# A nanobody against Serratia acyl carrier protein

A tyrosine in a helix near the C-terminus of Serratia acyl carrier protein offers a binder both an aromatic ring to lean against and a hydroxyl for hydrogen bonding. Basic and aliphatic side chains extend the site along neighboring helical turns.

Target: MQDKINEILMSCLYCDKHAIAPDKNLFIDLLVDSLALAEIIFSTSECFGFEFTEDDIDMISTVKSLYRIVASKEISMQYIDQI

Starting nanobody: QVQLVESGGGSVQAGGSLRLSCAASGSTLDDYVLAWFRQAPGKGREGVAVILVGAIYRDAVKGRFTISQDNAKNTLYLQMNSLKPEDTAMYYCAAREIGGPFGGGRIEENFGYWGQGTQVTVSS

Folding the sequences together gives this model.
């Protein structure tokens, strides 16, 4: 999961994998602007097959926060009948 | 590598309350998806609650159980209120890396770190 997210970030931000770490803030550390954020949201949605809600977008901060959102959607989509 | 140790299990009358704790060492819990599972005798292990962005609960425990996390103490909790005899089980705390891949099949197979379990027994 995180490898796919990191590839999306590298593509959208034109950086290598060493710039991407879980504690890096997308806005403060990686300097994501509104266009880059829209690209990240779209590419992540296409890659994993879900749509971000407004609450999801409000939670985006660090790279790890993006991992958390995707992991939460994966649990809800694949395992909802087992909880 | 995280190590998990549960505590707080015991015997209680129906309608009573217990609080389970899961102390973590070796890593911070903030880097994991955390869950409580339970297993009654002769039954499969089942998910009780998962905490990540918010909390997801098994329908049978909704409104009675609360999962919470204290990162300063590196501890996961399960507050169990209004206990019923059908809640009798071995309770396990479990963790998986946030960024790990999800496999098909059963949810418990996606968790790589487990405590030894703590017994909860609810008598009528």
């Amino acid at each position: 999961m995180q490898d796919k997210i990191n590839e999306i970030l590298m593509s959208c931000l034109y950086c290598d994998k060493h710039a991407i770490a879980p504690d890096k803030n997308l806005f403060i550390d990686l300097l994501v602007d509104s266009l880059a954020l829209a690209e990240i949201i779209f590419s992540t949605s296409e890659c994993f097959g879900f749509e971000f809600t407004e609450d999801d977008i409000d939670m985006i901060s660090t790279v790890k926060s993006l991992y958390r959102i995707v992991a939460s959607k994966e649990i809800s989509m694949q395992y909802i009948d087992q909880i | 590598q995280v190590q998990l140790v549960e505590s707080g299990g015991g015997s209680v009358q129906a309608g009573g309350s217990l609080r389970l704790s899961c102390a973590a060492s070796g890593s911070t819990l903030d880097d994991y998806v955390l869950a409580w599972f339970r297993q009654a005798p002769g039954k499969g292990r089942e998910g009780v609650a998962v905490i990540l962005v918010g909390a997801i609960y098994r329908d049978a425990v909704k409104g009675r159980f609360t999962i919470s996390q204290d990162n300063a103490k590196n501890t996961l909790y399960l507050q169990m209120n209004s206990l019923k005899p059908e809640d009798t089980a071995m309770y396990y705390c479990a963790a998986r890396e946030i960024g790990g891949p999800f496999g098909g099949g059963r949810i418990e197979e996606n968790f790589g770190y487990w405590g030894q379990g703590t017994q909860v027994t609810v008598s009528s």

Numbering is sequential along each chain, with no antibody scheme. All structures and outcomes here are model predictions, and experiments might tell another story.

The tyrosine is target Y79, met by the nanobody's CDR3. CDR1 faces target K64 and R68, while CDR2 reaches from target M59 to the terminal I83. Every variant is built on the working design, the best so far, and compared with it.

## D31→L + L52→F

This variant ranks about level with the start and is not kept. In CDR1, L31 trades a salt bridge with target K64 for nonpolar contact, and binder D30 loses its bridge to target R68. In CDR2, F52 covers target R68, A71 and S72 as leucine did. Wider contact from binder I56 may offset the lost charge pairs.

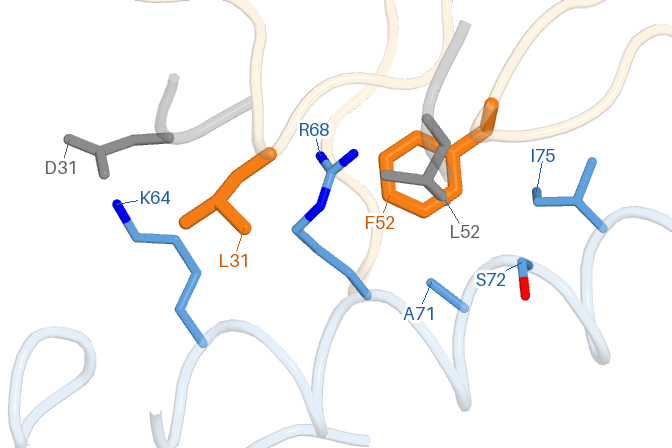
L52→F and D31→L beside target K64, R68, A71, S72 and I75, with old side chains gray, new ones orange and target residues blue. Throughout, dashed lines are the polar contacts of just the one model drawn; the discussion ignores those that don't recur across predictions.

## Y57→E + F102→A

The pair ranks far lower, and the model cannot place the nanobody reliably. Binder Y57 only grazes target I83, whereas F102 in CDR3 lies against target A71, E74, I75 and Y79. Alanine cannot cover that patch, making the lost ring the likelier cause, though the added charge may contribute.

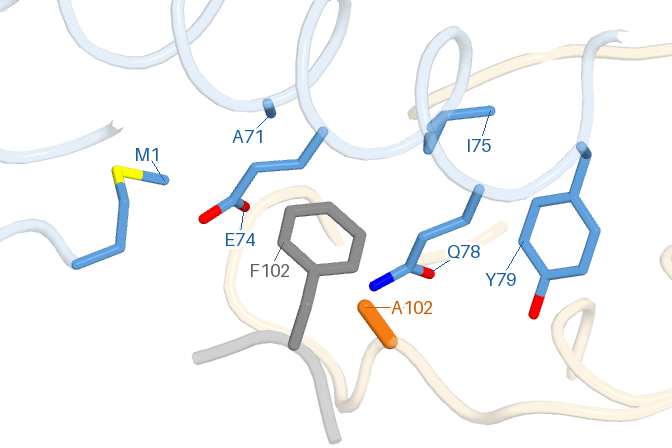
F102→A with target M1, A71, E74, I75, Q78 and Y79.

## V50→L + R106→G

These edits are expected to hurt badly. L50 in CDR2 adds target I75 to its contact with I83, but binder R58 and G99 lose their hydrogen bonds to the target backbone. Position 106 scarcely meets the target either way; glycine there may loosen CDR3.

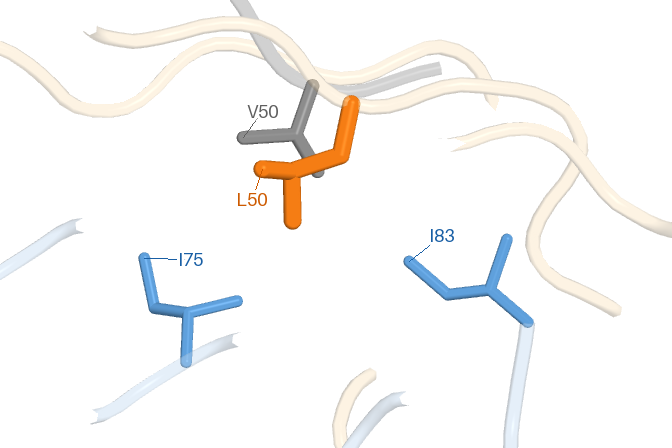
V50→L with target I75 and I83.

## G105→H + R106→I

The variant falls far below the working design, with no dependable binding geometry. Binder G105 had bonded through its backbone to target Q82. Both variants that replace R106 fare very poorly, hinting that the arginine supports the loop, although neither isolates it.

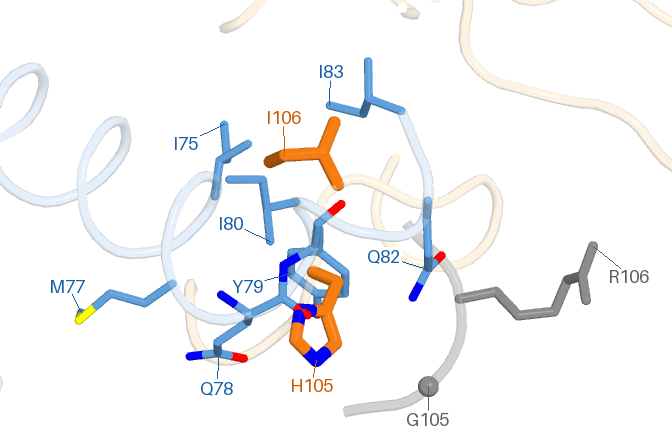
R106→I and G105→H, overlaid on the working design's pose, near target Y79, Q82 and I83.

## Y57→Q + P101→F

This combination ranks lower. Q57 stays marginal to target I83, and F101 merely brushes target E74 where proline brushed M1. The new ring finds little to cover, while binder G99 loses its bond to target Q2 and F102 loses contact with target E74.

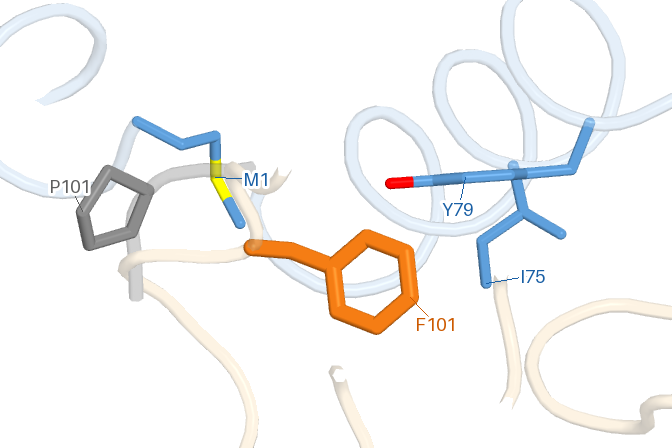
P101→F with target M1, I75 and Y79.

## L52→F + I98→L

Together these are expected to hurt. F52 shifts from target R68 and A71 toward I75, retaining S72. In CDR3, L98 gives up target Y67 for K64 while keeping R68. F52 was tolerated alongside L31, so suspicion leans toward L98.

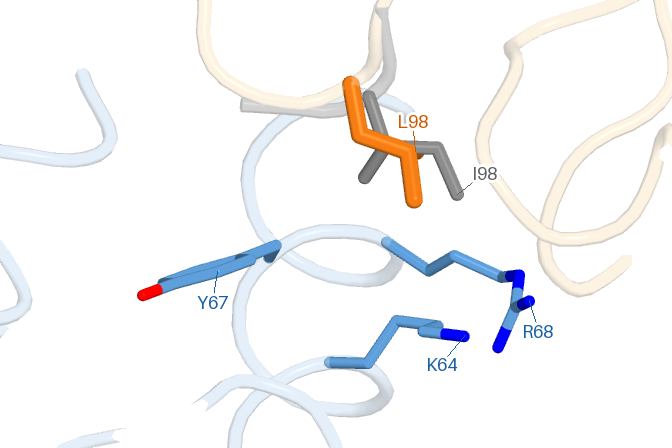
I98→L with target K64, Y67 and R68.

## V53→N + I107→N

The double asparagine variant ranks lower. N53 hydrogen-bonds to target R68 but leaves I69 and S72. N107 gives up isoleucine's fit against target Y79, Q82 and I83, along with its backbone bond to Q82. Polar amides seem poor substitutes on these largely nonpolar surfaces.

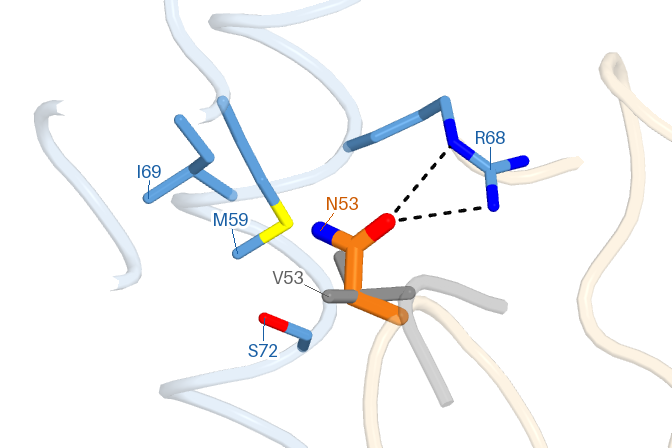
V53→N with target M59, R68, I69 and S72.

## D31→S + G99→M

A lower rank follows from this pair. S31 reduces the salt bridge with target K64 to a hydrogen bond, and binder D30 loses its bridge to target R68. M99 rests against target Q2 and Y67 but forfeits glycine's backbone bond to Q2. The added surface apparently fails to repay the polar losses.

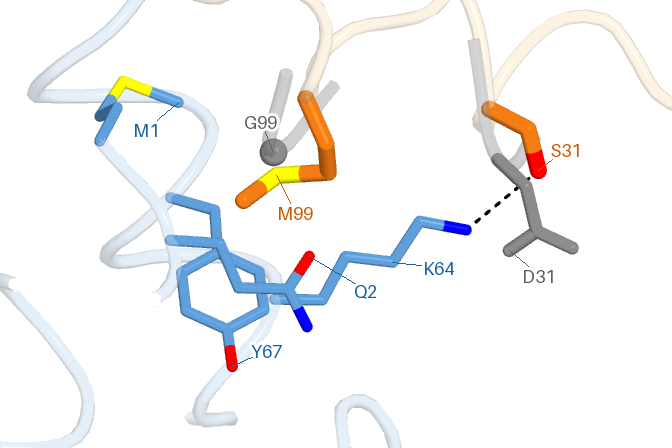
G99→M and D31→S with target M1, Q2, K64 and Y67.

## I56→Y + G103→F

The rank is essentially unchanged, so the working design stands. Y56 leaves target I83 to contact S76 and I80 and hydrogen-bond to S72. F103 only skims target Y79, where glycine made a backbone bond. Gains and losses may cancel.

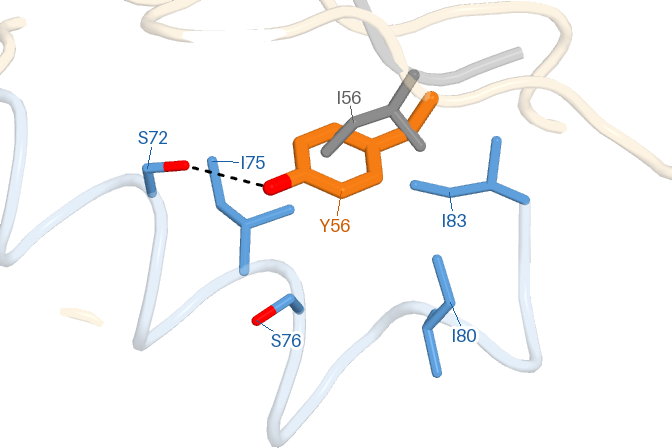
I56→Y with target S72, I75, S76, I80 and I83.

## D31→E + I98→F

These edits are expected to make little difference and are set aside. E31 preserves the salt bridge with target K64, and F98 adds K64 to its contacts with target Y67 and R68. CDR2 gains backbone bonds to target S72, but the D30 bridge to target R68 disappears, as do the bonds from binder R58 and G99.

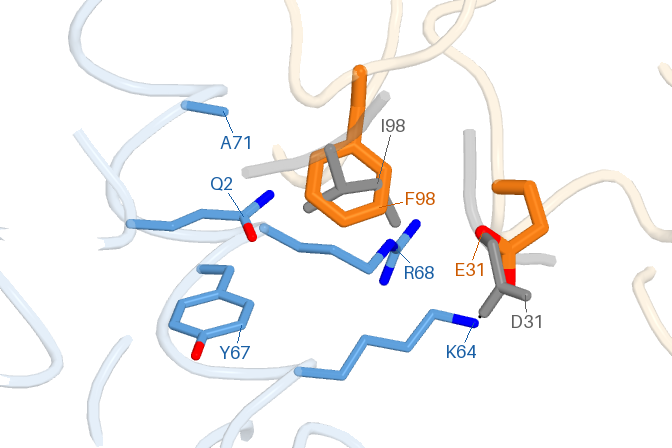
I98→F and D31→E with target Q2, K64, Y67, R68 and A71.

## I98→V + P101→D

This variant ranks higher and becomes the working design. V98 spans target K64, Y67 and R68, while D101 turns proline's glancing approach to target M1 into a hydrogen bond with its backbone. A carboxylate suits the amino end of a chain. Unlike the phenylalanine variant at 98, this one sacrifices nothing elsewhere, though either edit could supply the gain.

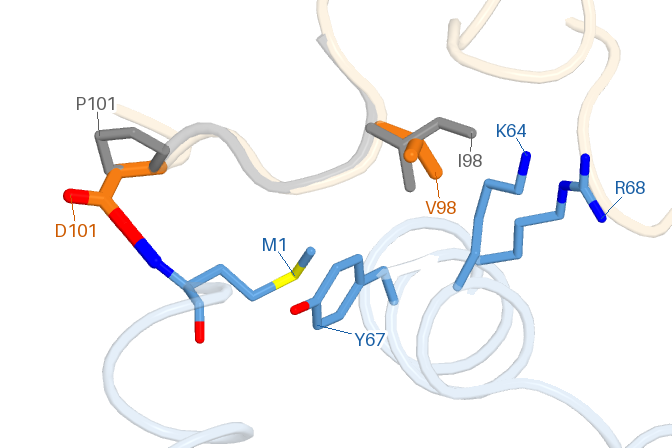
I98→V and P101→D with target M1, K64, Y67 and R68.

## V98→L + F102→L

The two leucines are expected to hurt. L98 touches the same target residues as valine. L102 retains target E74, I75 and Y79 but exchanges A71 for Q78. A flat ring may fit this patch better, although L98 has now appeared in two lower-ranking variants.

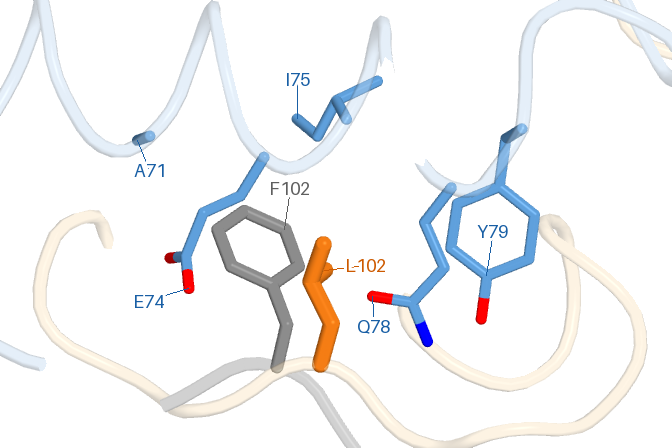
F102→L with target A71, E74, I75, Q78 and Y79.

## I56→F + N110→Y

Here the design ranks lower. F56 moves from target I83 to I75, S76 and I80, and Y110 in CDR3 loses asparagine's hydrogen bond to target Y79. The D30 bridge to target R68 also goes. Since a ring at 56 was tolerated earlier, the change at 110 is a plausible cause.

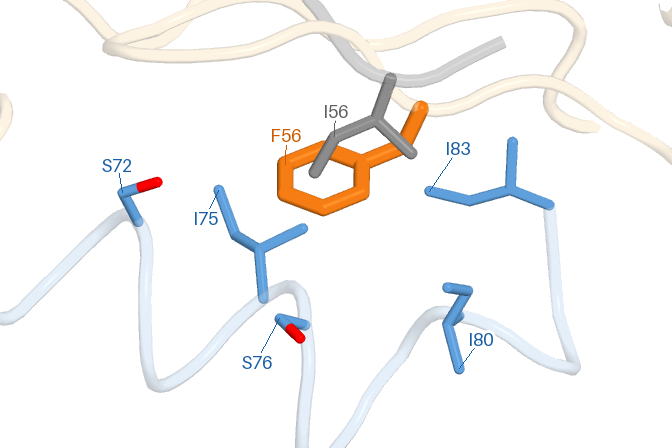
I56→F with target S72, I75, S76, I80 and I83.

## G99→H + G105→V

Replacing these glycines is expected to hurt. H99 keeps the backbone bond to target Q2 and adds contact with Y67; V105 keeps the bond to target Q82. Binder I107 loses its side-chain contact with Q82, but the contacts do not clearly explain the decline. Loop strain is one possibility.

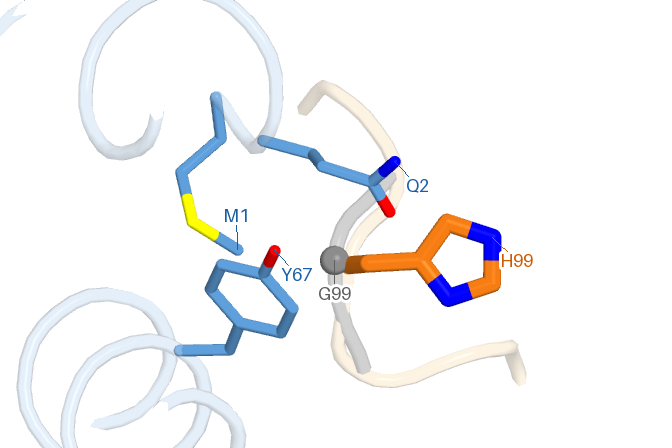
G99→H with target M1, Q2 and Y67.

## R58→V + D101→V

This variant ranks far lower. V58 in CDR2 is too short to retain arginine's hold on target I83 and cannot make its side-chain bond to the Q82 backbone. V101 loses the bond to target M1. Releasing both ends of the target chain together probably accounts for the drop.

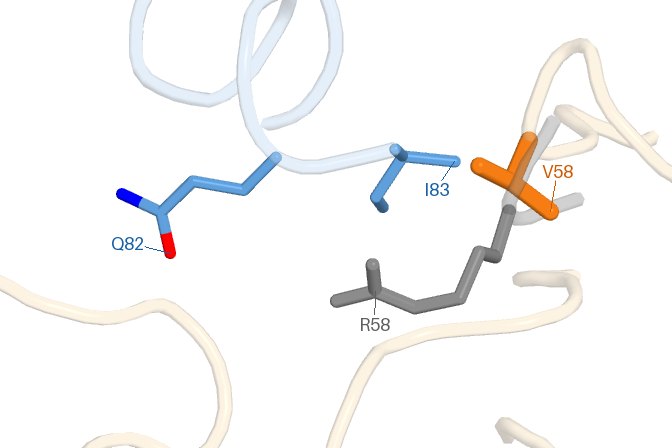
R58→V with target Q82 and I83.

## L52→V + I107→L

These edits are expected to help, and both are carried forward. V52 keeps target R68 and S72 but releases A71, while binder V53 now meets target I69. L107 preserves isoleucine's contacts with target Y79, Q82 and I83, including the backbone bond. A subtly better fit is plausible, with no way to divide the credit.

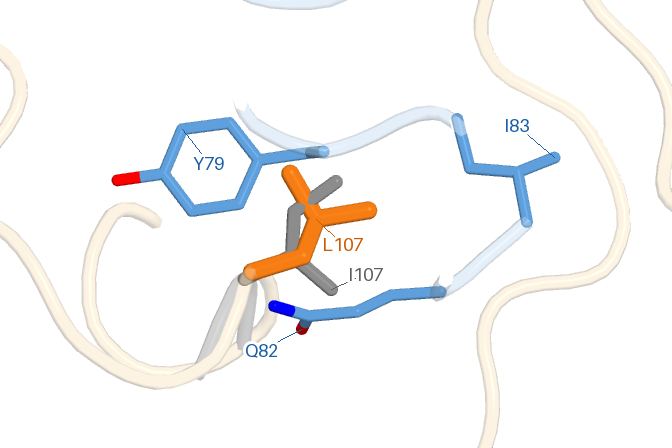
I107→L with target Y79, Q82 and I83.

## V33→I + G105→R

The pair ranks higher and is adopted. I33 in CDR1 only grazes the target, and R105 retains the backbone bond to target Q82. Binder Y32 gains a backbone bond to target R68, and V52 regains target A71. These indirect gains may outweigh L107's lost side-chain contact with target Q82 and binder D31's approach to the like-charged target D23.

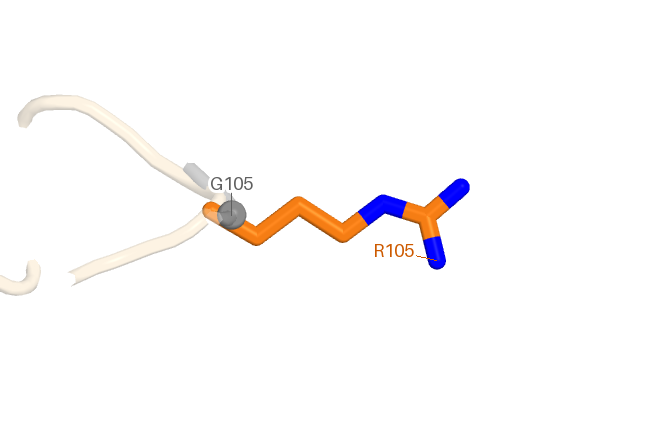
G105→R, with no target residue near enough to be drawn.

## The resulting design

The best design carries V33→I + L52→V + I98→V + P101→D + G105→R + I107→L. It ranks far higher than the start, with a confidently predicted interface.

Final nanobody: QVQLVESGGGSVQAGGSLRLSCAASGSTLDDYILAWFRQAPGKGREGVAVIVVGAIYRDAVKGRFTISQDNAKNTLYLQMNSLKPEDTAMYYCAAREVGGDFGGRRLEENFGYWGQGTQVTVSS

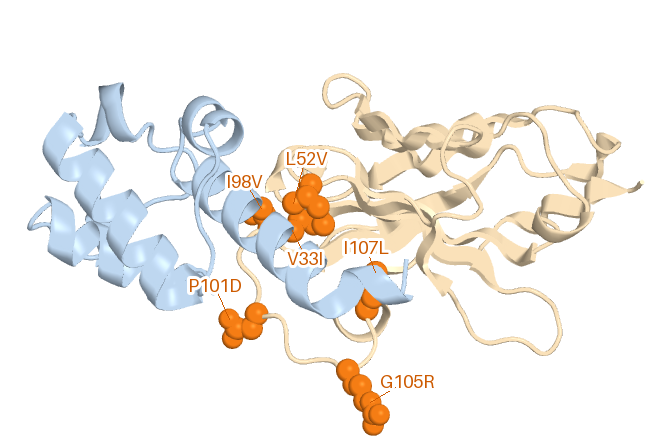
The whole complex, with the target pale blue, the nanobody pale orange and side chains that differ from the start as orange spheres.

## What the target wants

The predictions favor a nonpolar center with polar anchors around it. Binder F102 supplies a ring for target A71, E74, I75 and Y79. Valines at binder 52, 53 and 98 cover the helical surface around target R68, while V50, I56 and L107 gather around target I83.

At the edges, the favored design uses D30 and D31 against target K64 and R68, though that charge pairing shows some tolerance. G99 and D101 bond to the target's N-terminal backbone, R58 to the backbone of target Q82, and N110 to target Y79. Binder 105 bonds to Q82 through its main chain and need not be glycine.

Because edits come in pairs, the cautions are inferences. The predictions disfavor shrinking F102, replacing R106 or Y57, stripping the polar groups from 58 and 101, and placing asparagine at 53 and 107, leucine at 98 or bulk at 99. Extra aromatic surface brings no predicted gain in any variant tried; compact aliphatic side chains and well-placed hydrogen bonds fare better.